Client: A tryptophan sits among the aliphatic side chains of this helical site, on a putative prophage integrase from Neisseriaceae. What can a minibinder do with that surface?

The target: MIQGISQNHCKAYPQMPLNDRQIKAAKPADTGKKIKLFDGNSLYLEVTPAGGKIFRMRYRIDGKEKDFTIGKYPTVSLVEARQAAENARRMIAQGQDPNKAKQEAKAARQAALLNTFEHLAKQWYEDNLPRWKEHHAERIMRYLKNDVFPVIGEIPVNEIKVTHIKNLLDDIMARGVGFGSPSL

The starting binder: MSKEKRKKIIRFYMEMIEPILKDSADKKIEIVRNAPGLSPEEREKLVSAVPAIFRRLIREVREQEKKELS

The predicted pose of the binder on its target:
Amino acid sequence: MIQGISQNHCKAYPQMPLNDRQIKAAKPADTGKKIKLFDGNSLYLEVTPAGGKIFRMRYRIDGKEKDFTIGKYPTVSLVEARQAAENARRMIAQGQDPNKAKQEAKAARQAALLNTFEHLAKQWYEDNLPRWKEHHAERIMRYLKNDVFPVIGEIPVNEIKVTHIKNLLDDIMARGVGFGSPSL
Amino acid sequence: MSKEKRKKIIRFYMEMIEPILKDSADKKIEIVRNAPGLSPEEREKLVSAVPAIFRRLIREVREQEKKELS
Repeated sequence: MIQGISQNHCKAYPQMPLNDRQIKAAKPADTGKKIKLFDGNSLYLEVTPAGGKIFRMRYRIDGKEKDFTIGKYPTVSLVEARQAAENARRMIAQGQDPNKAKQEAKAARQAALLNTFEHLAKQWYEDNLPRWKEHHAERIMRYLKNDVFPVIGEIPVNEIKVTHIKNLLDDIMARGVGFGSPSL
Repeated sequence: MSKEKRKKIIRFYMEMIEPILKDSADKKIEIVRNAPGLSPEEREKLVSAVPAIFRRLIREVREQEKKELS
């Protein structure tokens, strides 16, 4: 074991889990170095030189040691950090990397919330293009581009409301469009 | 504008918009179901919310359409 030790001795800190009082009282080192306060089971609080307090967990996967960032105190509580560390340990036991899983979850949430009507309409158009006659396909995209996208195309789909659709339809009808019977 | 012309216009654009909204919901559900970093509870919550929002939007637009054409 061990390691050397002289001036590098482990400090005689209590081996007890952290509590909120200790976390609130934790201050950055004047040396500009980060401080780590350990809670057990590889979970620790990192105190940055700027005074930020970040829960992290050290882990090993595929022979490599890595750190998993859980979140900042106090937005993430000590109880929440312990639960997140437990969840990450389960992922590691199943052969999953919790850092990669976190990035994929973030991307999935963003995709679910940020795709605009125009983006999704163009995907839908491309998916249907092989089924449609060329004349019909050109007609659909023309009406989307001229009448629909200017009103709702840039709106994220989850934010589209009835009023947006009503405004679209009212605008079309106010122009008095002599729009013929659309081919279905 | 006549009621029949208004109805034809509304039907044409809604028949274009509704499939796009439904396809969007299906694609978002698939992304959420395949994301490994979501908890089962968060996954279920997101999957349930997406179709409900679109169904409500479509229903409310159809209700307004009927009101305007009565």

Consultant: Every structure and binding effect here is computed, not measured. The binder's first helix lies along that tryptophan, W124, and neighbouring hydrophobic residues. A loop leads into its second helix, near target V157 to I165. Below, positions up to 70 are the binder's and higher numbers are the target's.

Client: What does M to Y at position 1 do?

Consultant: It ranks about the same, so the starting design remains the current lead. Either side chain rests against M173.

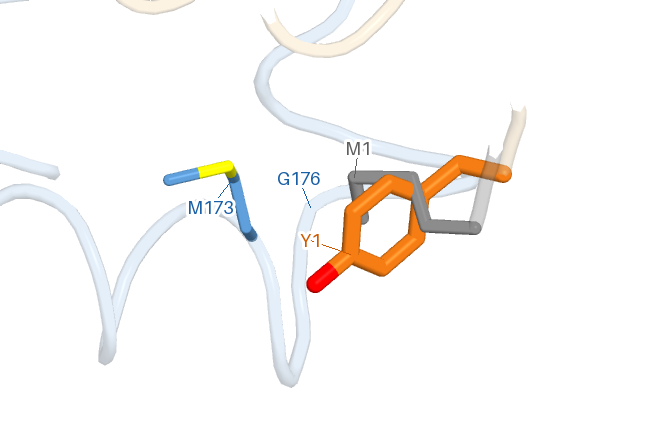
M to Y at position 1 near M173 and G176, with the old side chain gray, the new one orange and target residues blue. Dashes in these pictures mark polar contacts in a single prediction; the discussion ignores those that don't recur across predictions.

Client: And I to F at position 31 with E to D at position 42?

Consultant: The modelled interaction is essentially unchanged, and neither is kept. F31 retains A108 but loses A111, while the shorter D42 gives up a salt bridge to R109, which seems dispensable.

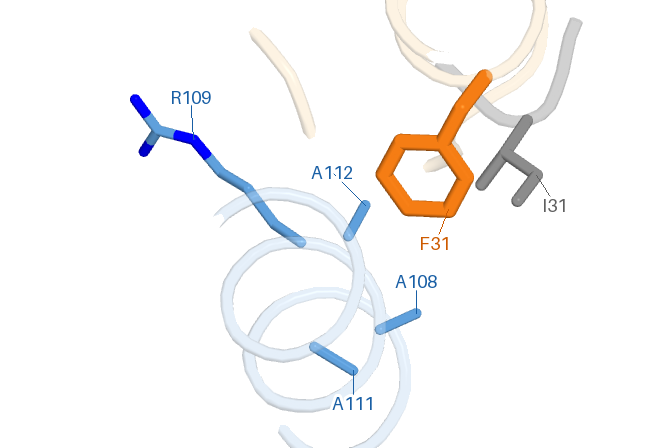
I to F at position 31, with A108, R109, A111 and A112.

Client: P to K at position 36?

Consultant: That is predicted to strengthen binding and becomes the current lead. This loop residue still touches A101 and E104, and adds a backbone hydrogen bond to E104. Unlike proline, lysine has a backbone NH to donate, which may explain the gain.

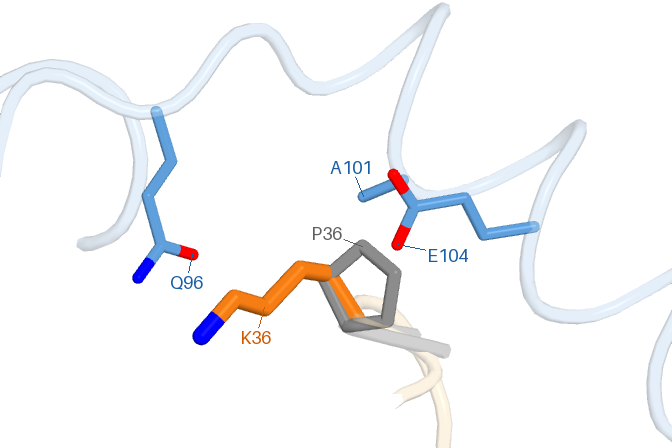
P to K at position 36, with Q96, A101 and E104.

Client: M to F at position 16 and E to Y at position 60?

Consultant: The mutant ranks far lower. F16 extends beyond L144 to W124, I140 and Y143, and Y60 beyond V162 to I165 and K166. Elsewhere, binder M14 loses L169 and K28 loses L120. Perhaps the rings disturb the fit, but neither can be singled out.

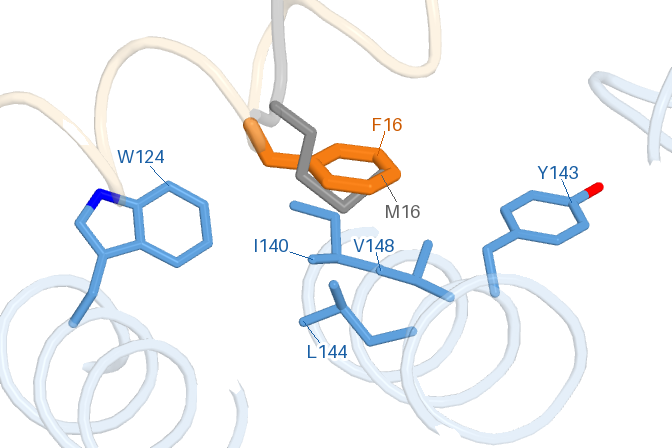
M to F at position 16, with W124, I140, Y143 and L144.

Client: Y to D at position 13?

Consultant: Predicted binding weakens sharply, and no reliable placement of the binder emerges. The tyrosine hydrogen-bonds to D147 and lies against V148, I172 and F179. Aspartate would remove that packing and bring negative charge near D147, both plausible penalties.

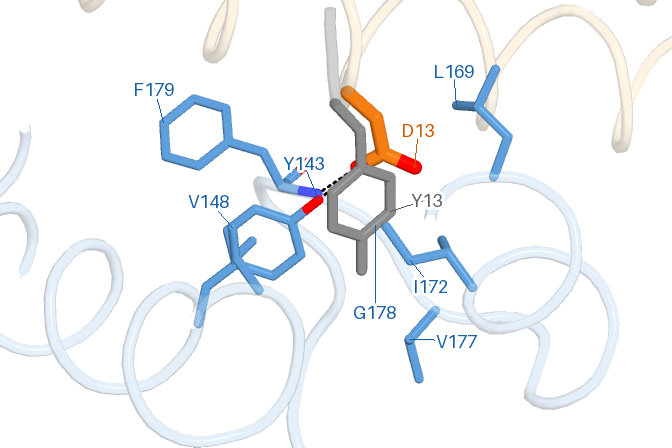
Y to D at position 13, with Y143, V148, I172 and F179.

Client: M to E at position 16 plus L to M at position 38?

Consultant: This ranks much lower, with a binding mode too uncertain to interpret. M16 touches L144 in the current lead, and L38 touches A105 and R109. A charge beside L144 could be costly, though the substitutions are not separated.

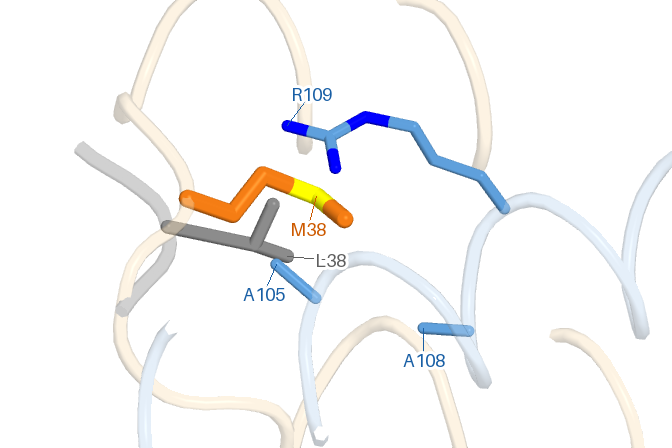
L to M at position 38, with A105, A108 and R109.

Client: M to Y at position 1, now with K to L at position 36?

Consultant: The modelled interaction gets far weaker, and the docking is again uncertain. Y1 was tolerated earlier, so suspicion falls on replacing the lysine beside E104. Leucine also has a backbone NH, so that alone may not explain lysine's advantage.

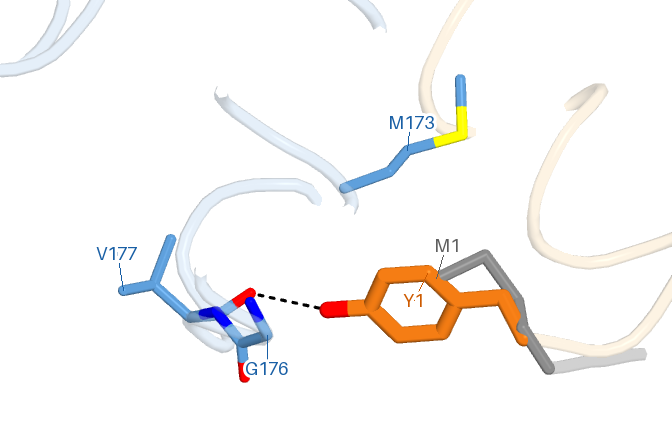
M to Y at position 1, with M173, G176 and V177.

Client: L to W at position 38?

Consultant: It is predicted to weaken binding greatly. Leucine fits against A105 and R109, whereas tryptophan only grazes R109. Binder K28 and I31 lose contacts too, suggesting that the bulky ring displaces this end of the binder.

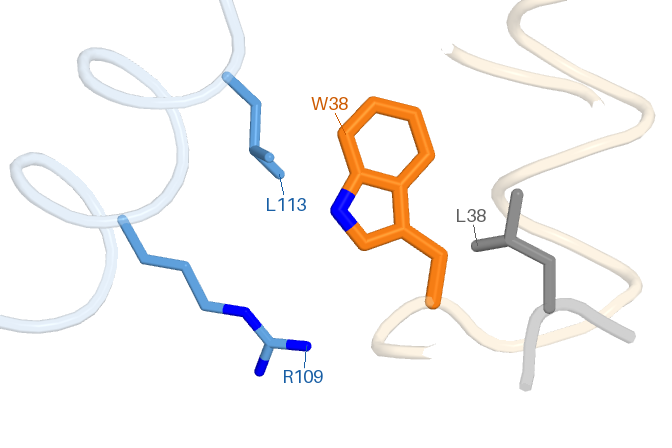
L to W at position 38 near R109 and L113, with the old binder overlaid on the new pose.

Client: A to G at position 35?

Consultant: That ranks far lower. Alanine's contact with E104 disappears, as does binder K28's hydrogen bond to the A111 backbone. Glycine may leave the loop too flexible.

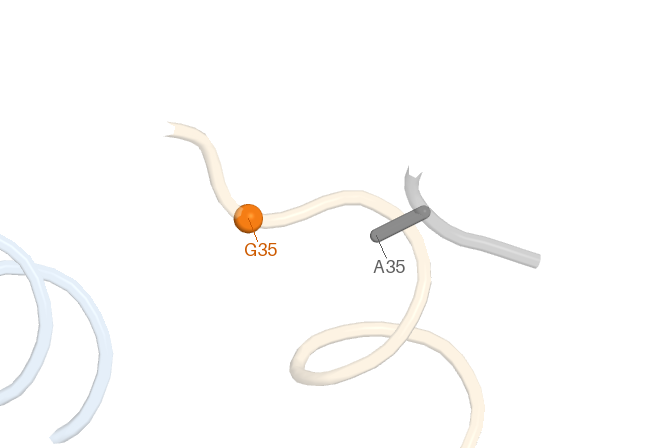
A to G at position 35, with the old binder overlaid on the new pose and no target residue close enough to draw.

Client: P to D at position 19 with K to Q at position 28?

Consultant: The modelled interaction gets much stronger, and both enter the current lead. D19 settles against W124, which proline scarcely reached. Q28 keeps L120, adds L114 and hydrogen-bonds to the backbone of N115 instead of A111. Binder F12 and M16 gain I140, and I17 gains L168, although K36 loses its hydrogen bond. Removing proline may relax the helix, but the credit belongs to the pair.

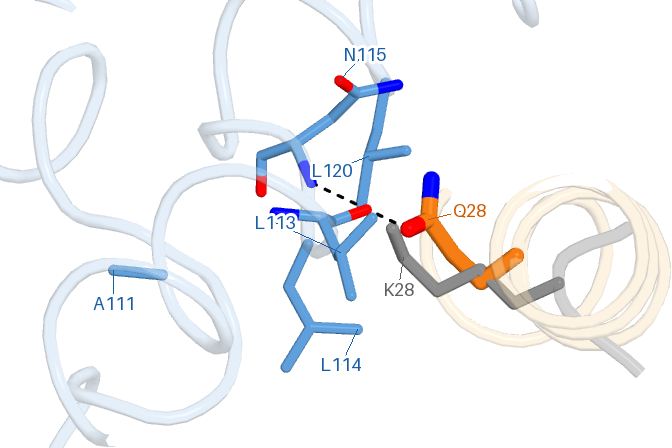
K to Q at position 28, with A111, L114, N115 and L120.

Client: R to Q at position 6 and S to Q at position 24?

Consultant: The ranking hardly moves, so the current lead stays. Position 6 keeps M173, and position 24 keeps L120 while adding a hydrogen bond to Q123. Small packing losses elsewhere may offset it.

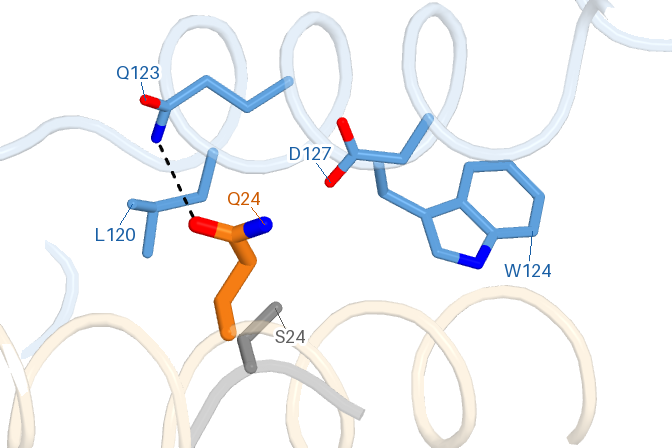
S to Q at position 24 near L120 and Q123, with the old binder overlaid on the new pose.

Client: Y to N at position 13 and S to L at position 24?

Consultant: Predicted binding becomes far weaker. L24 still touches L120. N13 hydrogen-bonds to Y143 but loses D147, V148 and I172, and binder I17 loses F117. Given the aspartate result, the missing ring is the likelier cause.

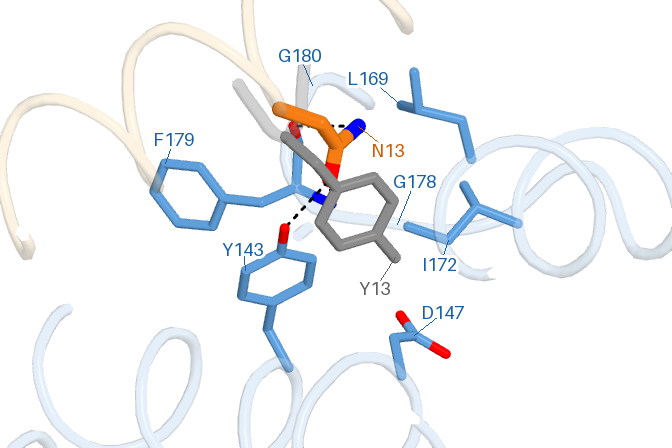
Y to N at position 13, with Y143, D147 and I172.

Client: L to I at position 57 with E to D at position 68?

Consultant: This mutant ranks lower. The β-branched isoleucine meets V157 instead of I160, while position 68 stays against L169. These modest changes do not clearly explain the drop.

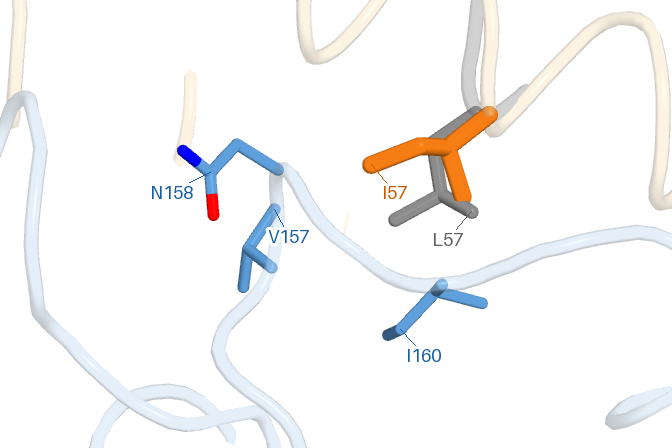
L to I at position 57 near V157 and I160, with the old binder overlaid on the new pose.

Client: M to L at position 16?

Consultant: Predicted binding holds about level, and methionine stays. Leucine keeps W124 and L144 but misses I140, so another aliphatic side chain appears adequate.

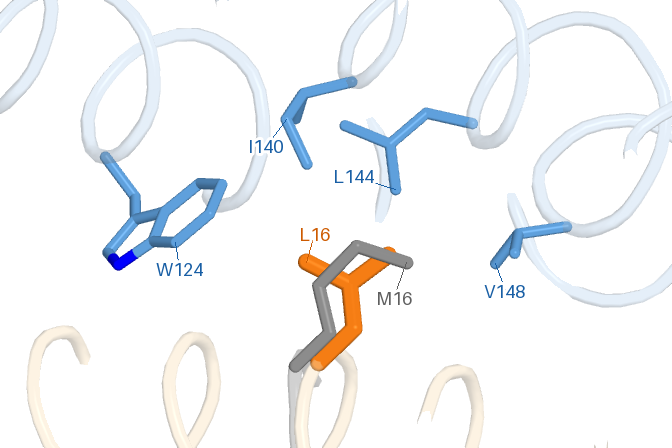
M to L at position 16, with W124, I140 and L144.

Client: K to R at position 27 and E to D at position 60?

Consultant: Together they rank higher and form the current lead. Arginine preserves the salt bridge to D127 and adds packing against Q123. D60 rests on V162, which glutamate only brushed, and binder R56 gains a hydrogen bond to the N158 backbone. Either substitution could be responsible.

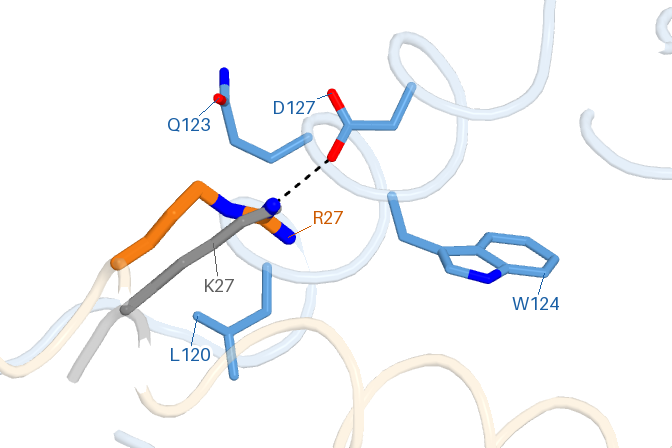
K to R at position 27, with Q123, W124 and D127.

Client: L to T at position 46 plus I to Y at position 53?

Consultant: The modelled interaction gets much weaker. Y53 keeps N158 and adds hydrogen bonds to the backbone of V157, N158 and I160. However, the smaller, polar T46 leaves Q110 and L113, and binder Q28 loses N115. The new bonds apparently cannot compensate.

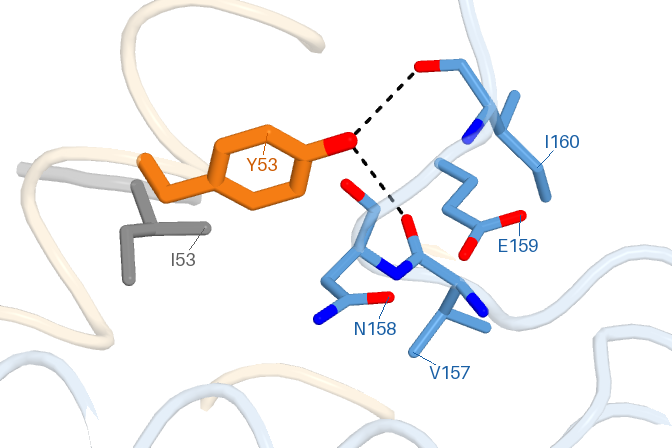
I to Y at position 53 near V157, N158 and I160, with the old binder overlaid on the new pose.

Client: M to Y at position 16 and F to V at position 54?

Consultant: The pair is predicted to weaken binding, and the binder shifts. Y16 keeps W124 and I140 but loses L144. Valine gives up phenylalanine's contacts with L120 and V157, just skimming N158. Added bulk at one position or a gap at the other could be the cause.

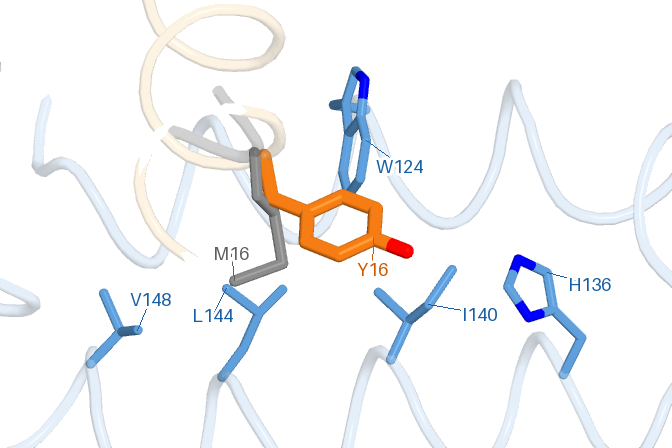
M to Y at position 16, with W124, I140 and L144.

Client: R to Y at position 27?

Consultant: It ranks about level, and arginine stays. Tyrosine trades the D127 salt bridge for a hydrogen bond and spreads across L120, Q123 and W124, so positive charge seems optional here.

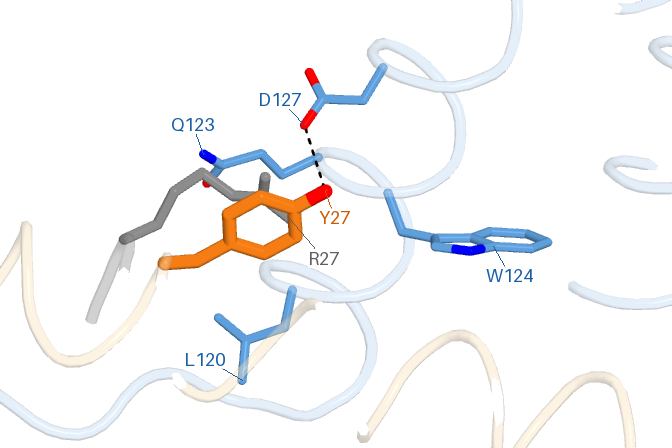
R to Y at position 27, with L120, Q123, W124 and D127.

Client: Which design is best overall?

Consultant: The one carrying D19, R27, Q28, K36 and D60. It ranks far higher than the start, with a confidently predicted interface.

Its sequence: MSKEKRKKIIRFYMEMIEDILKDSADRQIEIVRNAKGLSPEEREKLVSAVPAIFRRLIRDVREQEKKELS

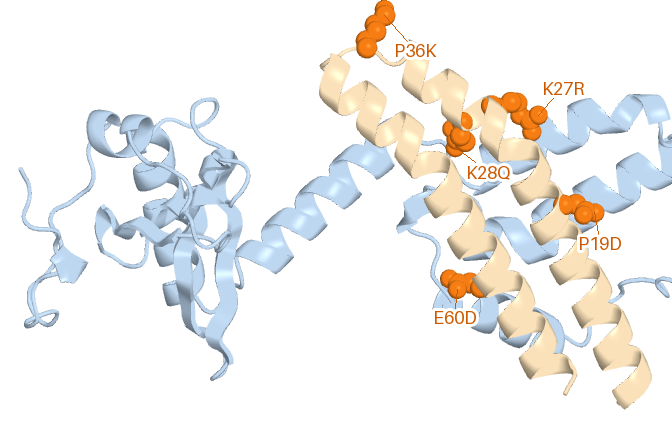
The final complex, with the target pale blue, the binder pale orange and side chains that differ from the start as orange spheres.

Client: So what does this target want from a binder?

Consultant: The predictions favor a hydrophobic helix face anchored by tyrosine at position 13, which packs against V148 and I172 and hydrogen-bonds to D147. Methionine or leucine suits position 16, between W124 and L144, while binder I17, I20 and L21 cover F117. On the second helix, they favor keeping L46, F54 and L57, though the evidence comes from paired substitutions.

At the edges, they favor D19 together with Q28, which reaches the N115 backbone, and a partner for D127 at position 27, with arginine and D60 helping as a pair. In the loop, they support A35, K36 and L38.

They argue against small polar residues at position 13, glycine at 35, tryptophan at 38 and, less certainly, leucine at 36 or aromatic and charged residues at 16. Extra hydrogen bonds are not expected to make up for lost hydrophobic packing.